# Varying a minibinder against a DUF5329 protein

The target is a DUF5329 domain-containing protein from Gammaproteobacteria. Its binding site combines a helical surface of charged and aromatic residues with neighbouring strands and loops.

Target sequence: MKTALVAWLVAFSVNAFASVHAEIDHLLYYVASTDCQYERNGSLHNGAEAVKHIQRKYDYYRDDIQSAEDFIAYSASKSALSGRYYWIHCDGQAPQKSQDWLSAELIRFRMAS

Starting minibinder, 75 residues: PSAEFRREVAELVEMYKREVRRELVNAGKYSDAEIDDLVARAEAYVRREAYENGVSVKALADLDAPELIAYLLHQ

A model of the two together, with the target as the first chain:
């Protein structure tokens, strides 16, 4: 009974960590591969530039990030310097906040997984 | 450099000093002396890039405080 309970808790913890890692990797890929323009502080960036910036913030906040939602909030939502939200500009769509764009993709990824 | 440029650089420096300090305090792992040092180095970096290396205020603002801190810690 005790041995079986411990094995269950270890397996659950490993699965939860792998799921969060997979979710964050997906969101990084989603940014890197976008044809949309990523707006930071009034300047537009392509997906490759945007993902590099987000990865640097992710590395800085790594110890504070325990979920994909944390990753979005800390790394990809707004400038710590200016307090200005990041925006995504896709042809034929109204601009939307990066946090909303990534949160929608996270939900889609979870539903498809 | 114009008076407008000097005002813009000064405003950016004050924003960076405030936000670098806030980030370092929130991290909860730096002494007051370390925080003061990193804040001073952030100011020196922004001023050097703007005045000596011709980096625009807009480009410097695009860096963000966490990225500047990470850069300074690796010096």

The target's helical surface includes His53, Arg56, Lys57, Tyr60, Tyr61 and Asp64. One loop presents Ser79, Ala80, Leu81 and Tyr86, and a strand-and-loop patch supplies Arg40, Asn41, Ser43 and His45. Both chains have an Asp64, so watch which is meant.

All structures and binding outcomes here are computed, and none is measured in a lab. Each trial is compared with the reference, meaning the best design so far, beginning with the starting sequence.

Trial 1. Does E23I make the binder–target association less stable? Prediction: yes, association becomes less stable. In the reference, Glu23 on binder helix 1 lies against target Tyr61 and hydrogen bonds to it. Isoleucine's side chain cannot make that bond, which may explain the decline, although the variant has no reliable bound structure to inspect. Glu23 stays.

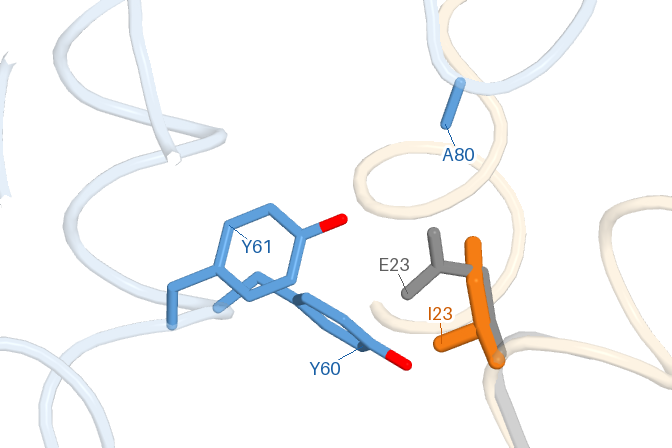
E23I laid onto the reference pose near target Tyr60, Tyr61 and Ala80, with the old side chain gray, the new one orange and target residues blue. These views use one predicted model apiece and draw its polar contacts as dashes; the text goes by what most predictions agree on, which may be fewer bonds.

Trial 2. Which direction does binding move with N26R? Prediction: sharply upward. Asn26 on binder helix 1 has no steady partner, whereas arginine forms a salt bridge with target Asp64. Its length and positive charge probably bring that acid within reach. Binder Glu23 also shifts its hydrogen bond from target Tyr61 to Tyr60. N26R joins the reference.

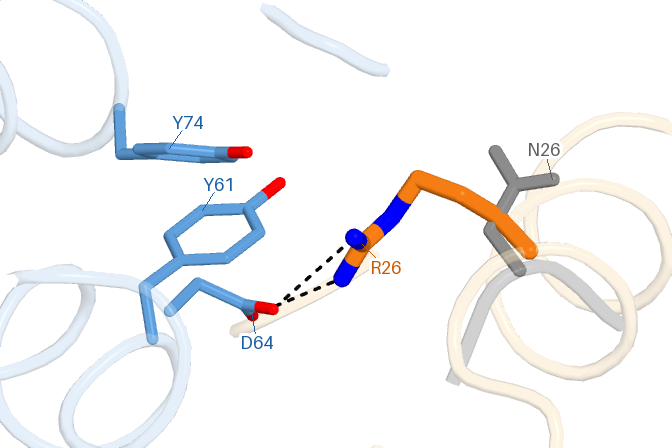
N26R with target Tyr61, Asp64 and Tyr74.

Trial 3. Is Y16T/E23A/D64E/I69R an upgrade? Prediction: no, a large downgrade. In the reference, binder Tyr16 touches target Leu81, binder Glu23 and Ile69 meet target Tyr60, and binder Asp64 bonds to target Lys57 and the Ser79 loop. The variant cannot be placed with confidence, and the loss cannot be assigned to any one replacement. None is kept.

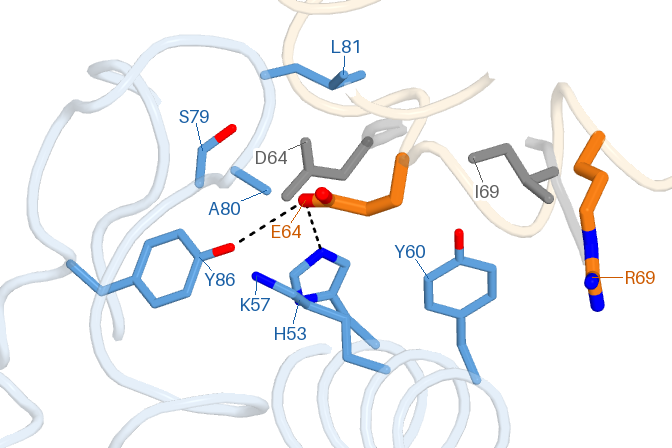
D64E and I69R with target His53, Lys57, Tyr60, Ser79, Ala80, Leu81 and Tyr86.

Trial 4. Would D62W disrupt binding to the target? Prediction: yes, binding is severely disrupted. Asp62 on binder helix 3 makes a salt bridge with target Arg40 and a hydrogen bond to target His45. Tryptophan removes the charge and adds a bulky ring, probably a poor match for this polar patch. No dependable complex emerges, and Asp62 stays.

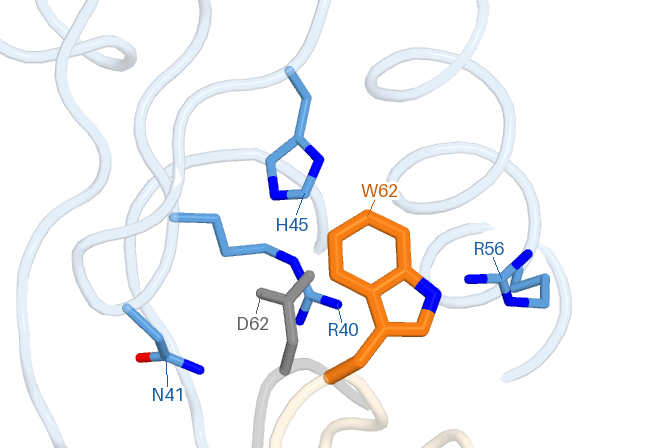
D62W with target Arg40, Asn41, His45 and Arg56.

Trial 5. What verdict would you give D64Q for binding the target? Prediction: very unfavourable; binding goes far down. From a binder loop, Asp64 forms a salt bridge with target Lys57 and hydrogen bonds to target Ser79, Tyr86 and the backbone of Ala80 and Leu81. Glutamine is polar but longer and uncharged, so it plausibly fails to fit this network. Its own contacts are uncertain, and it is dropped.

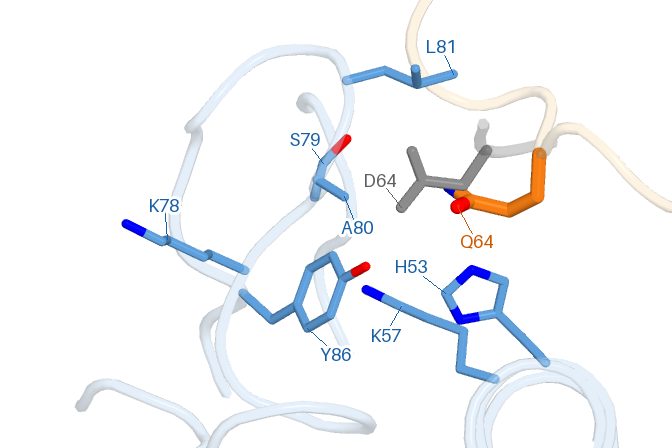
D64Q with target Lys57, Ser79, Ala80, Leu81 and Tyr86.

Trial 6. Does E67L make the association less stable? Prediction: no, it becomes more stable. Glu67 on binder helix 4 has a hydrogen bond to target His53 and a salt bridge with target Arg56. Leucine gives up both but still rests against target Arg56 and Lys57, whose long hydrocarbon stems may suit a nonpolar neighbour. Changes elsewhere could also contribute: binder Asp62 trades its bond to target His45 for bonds to Asn41 and His53 and settles against Arg40, while binder Ala61 loses its backbone bond to target Asn41. E67L is carried forward.

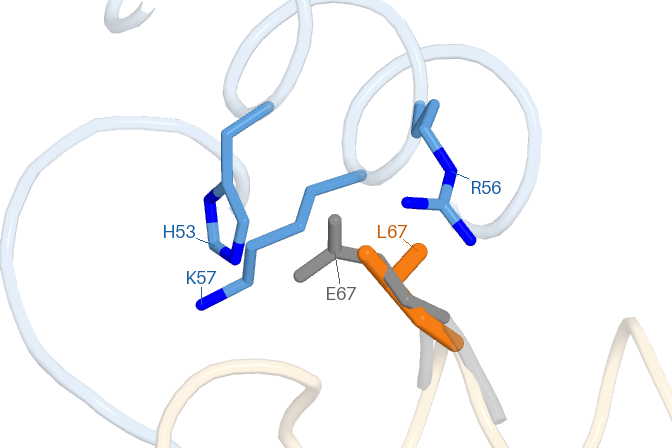
E67L with target His53, Arg56 and Lys57.

Trial 7. Which direction does binding move with Y16I? Prediction: steeply downward. Tyr16 on binder helix 1 leans on target Leu81. Isoleucine is hydrophobic, yet it yields no convincing bound arrangement, suggesting that the ring's reach or shape matters to this contact or to the binder's own fold. Tyr16 stays.

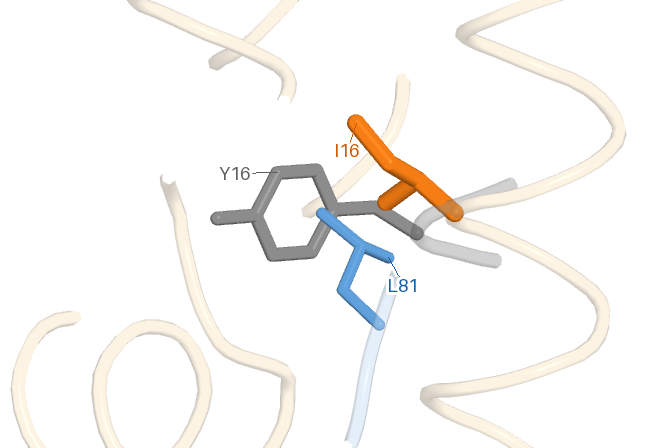
Y16I with target Leu81.

Trial 8. Is A70M an upgrade? Prediction: no, a downgrade. Ala70 on binder helix 4 only grazes target Tyr60, while methionine lies against both Tyr60 and Arg56. Binder Lys58 also gains contact with target Ser43, but binder Asp64 loses its hydrogen bond to target Ser79. That loss may outweigh the added packing. The reference is unchanged.

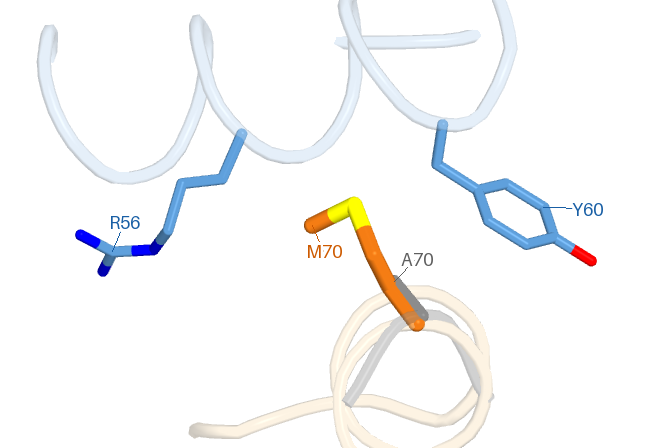
A70M with target Arg56 and Tyr60.

Trial 9. Would D64L disrupt binding? Prediction: yes, and badly. Leucine branches much as aspartate does, but its side chain can neither pair with the charge of target Lys57 nor accept hydrogen bonds from the target loop. The variant's placement is unreliable, and the likely lesson is that shape alone is insufficient here. The binder keeps Asp64.

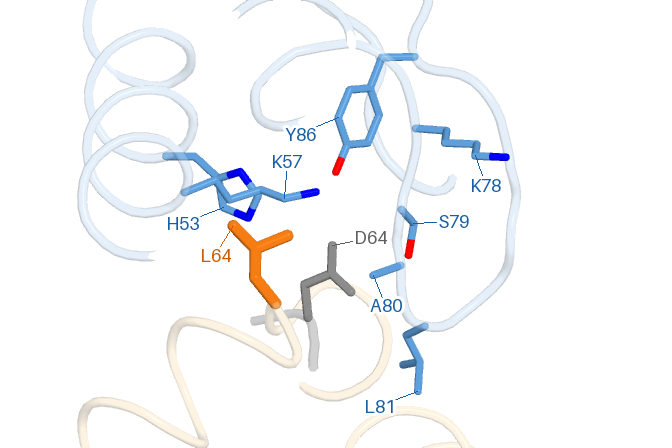
D64L laid onto the reference pose near target Lys57, Ser79, Ala80, Leu81 and Tyr86.

Trial 10. What verdict would you give P66I? Prediction: strongly unfavourable; binding drops steeply. Pro66 on binder helix 4 nestles among target Lys57, Tyr60, Tyr61 and Ala80. Its compact ring probably fits this hollow while restraining the backbone near binder Asp64, and isoleucine may upset either role. There is no trustworthy structure to tell which. Pro66 stays.

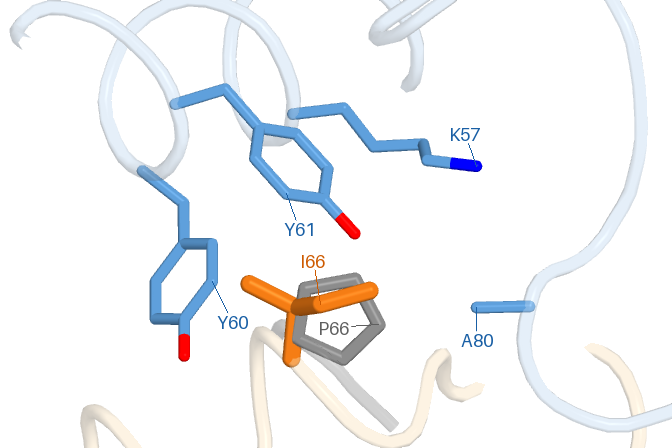
P66I with target Lys57, Tyr60, Tyr61 and Ala80.

Trial 11. Does M15L/A61L/A70M/H74S make the association less stable? Prediction: no, it becomes more stable. On binder helix 3, Leu61 presses against target Asn41 and Leu81, which alanine hardly reaches. Binder Met70 spreads across target Arg56, Asp59 and Tyr60. Binder Leu15 keeps contact with target Leu81 but loses Ser82, and position 74 on helix 4 has no steady partner before or after. Broader packing may explain the gain, but no single replacement earns the credit, especially as A70M alone fares worse in trial 8. All four enter the reference.

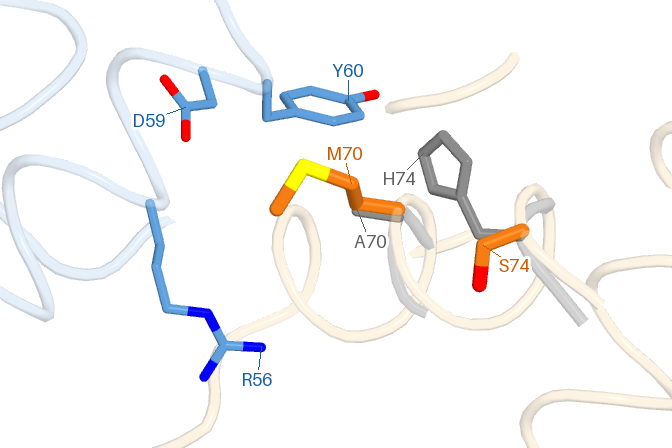
A70M and H74S with target Arg56, Asp59 and Tyr60.

Trial 12. Which direction does binding move with E23I/D62A/D64T/P66K? Prediction: far downward. This set removes the binder acids that engage target Tyr60, Arg40 and Lys57, and puts a positive charge where proline sits beside that lysine. Each position has already proved sensitive on its own, so several losses may combine. The variant finds no clear seat on the target and is discarded.

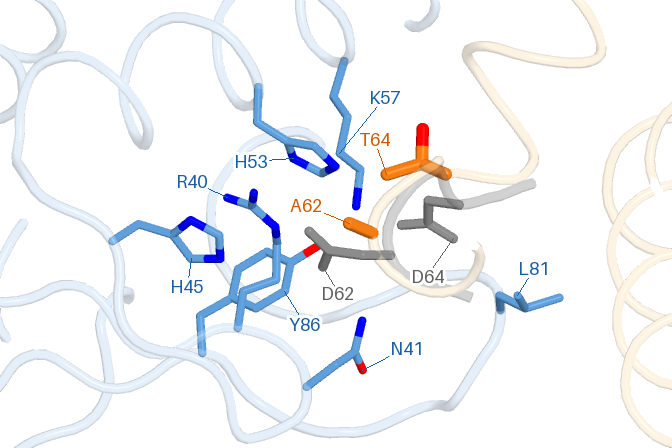
D64T and D62A laid onto the reference pose near target Arg40, Asn41, His45, His53, Lys57, Leu81 and Tyr86.

Trial 13. Is L15M/E19A/E52G/L61A an upgrade? Prediction: no, more of a sidegrade. Binder positions 15 and 19 still touch target Leu81, with Met15 also reaching Ser82, and position 52 on helix 2 remains without a steady partner. Binder Ala61 only brushes target Asn41 and Leu81, and binder Asp62 loses its bond to Asn41. In possible compensation, binder Arg22 hydrogen bonds to the backbone of target Ala80, and binder Glu23 gains packing and a hydrogen bond with target Tyr61. The reference stands.

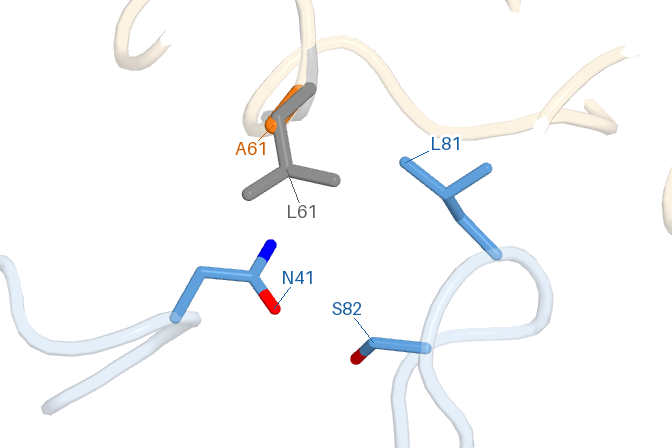
L61A with target Asn41, Leu81 and Ser82.

Trial 14. Would E23F disrupt binding to the target? Prediction: yes, binding is heavily disrupted. Phenylalanine contacts target Tyr60, Tyr61 and Ala80, but forfeits glutamate's hydrogen bond to Tyr60. Binder Arg26 also loses its salt bridge with target Asp64, binder Asp62 its bond to target Asn41, and binder Met70 its contact with target Arg56. Accommodating the ring seems to cost more than its packing returns. Glu23 stays.

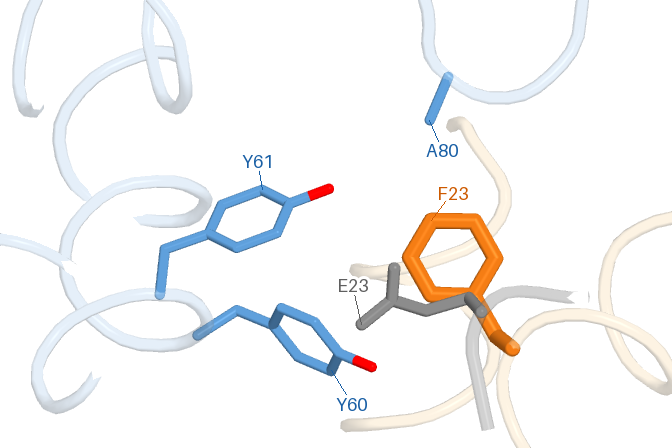
E23F with target Tyr60, Tyr61 and Ala80.

Trial 15. What verdict would you give L15Y? Prediction: very unfavourable; binding falls a long way. Leu15 on binder helix 1 sits against target Leu81, as methionine does in other variants. A rigid ring with a polar tip may crowd this spot, though the variant's structure is too uncertain to confirm it. Leu15 stays.

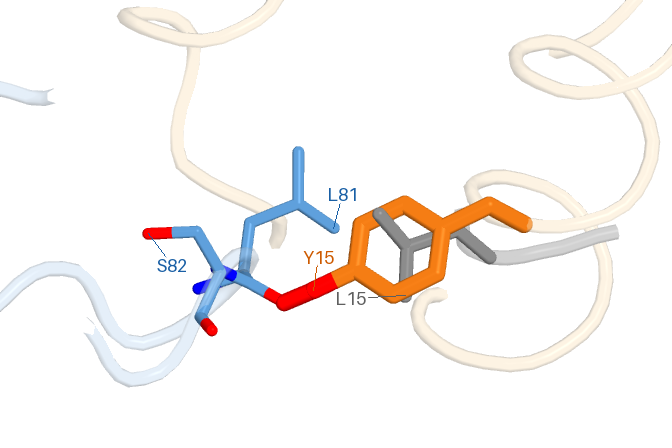
L15Y with target Leu81 and Ser82.

Trial 16. Does Y16S/E19L/P66I/L67F make the association less stable? Prediction: yes, much less stable. In the reference, binder Tyr16 and Glu19 meet target Leu81, while binder Pro66 and Leu67 lie on the helical surface around target Lys57. The variant gives no credible complex. P66I is damaging alone in trial 10 and might suffice here, but the other replacements' effects cannot be separated. None is kept.

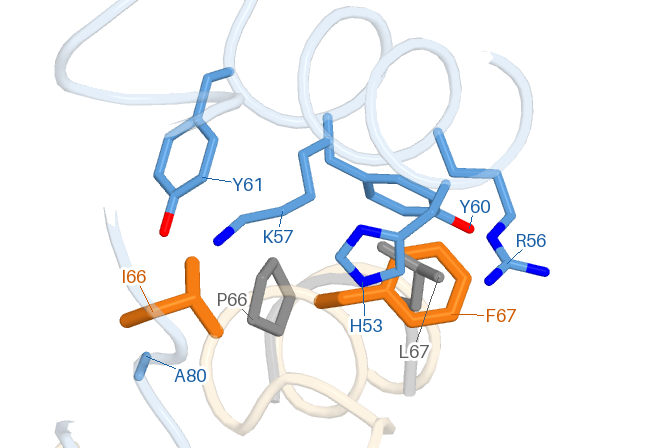
P66I and L67F with target His53, Arg56, Lys57, Tyr60, Tyr61 and Ala80.

The best design overall is the one from trial 11, carrying M15L/N26R/A61L/E67L/A70M/H74S. It is predicted to bind far better than the start, and its interface is modelled with confidence.

Final sequence: PSAEFRREVAELVELYKREVRRELVRAGKYSDAEIDDLVARAEAYVRREAYENGVSVKALLDLDAPLLIMYLLSQ

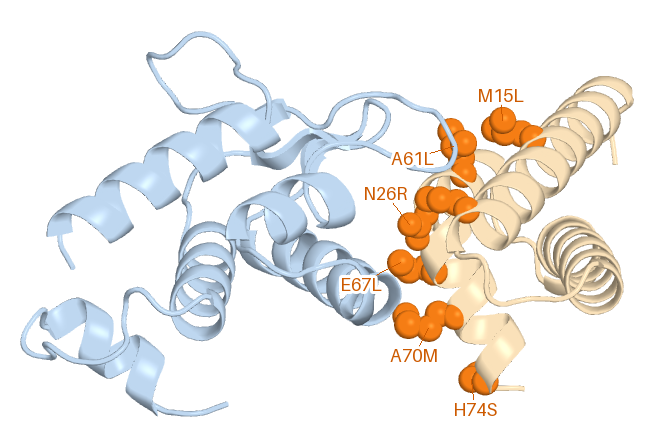
The final complex, with the target pale blue, the binder pale orange and the side chains that differ from the start as orange spheres.

What does this target want from a binder? The predictions favour well-placed polar anchors: aspartate at binder position 64 for target Lys57 and the Ser79 loop, aspartate at 62 for target Arg40, glutamate at 23 for the target tyrosines, and arginine at 26 for target Asp64.

Around those anchors, they favour close packing: proline at 66 beside target Tyr60 and Tyr61, leucine at 67 along target Arg56 and Lys57, and tyrosine at 16 with leucine or methionine at 15 against target Leu81. Binder Leu61 and Met70 are supported only as part of a combination.

The predictions argue against replacing the anchoring acids with hydrophobic residues, or even with glutamine at 64. They also disfavour tyrosine at 15 and isoleucine at 16 or 66. Extra packing looks like a poor trade when it disturbs the anchors.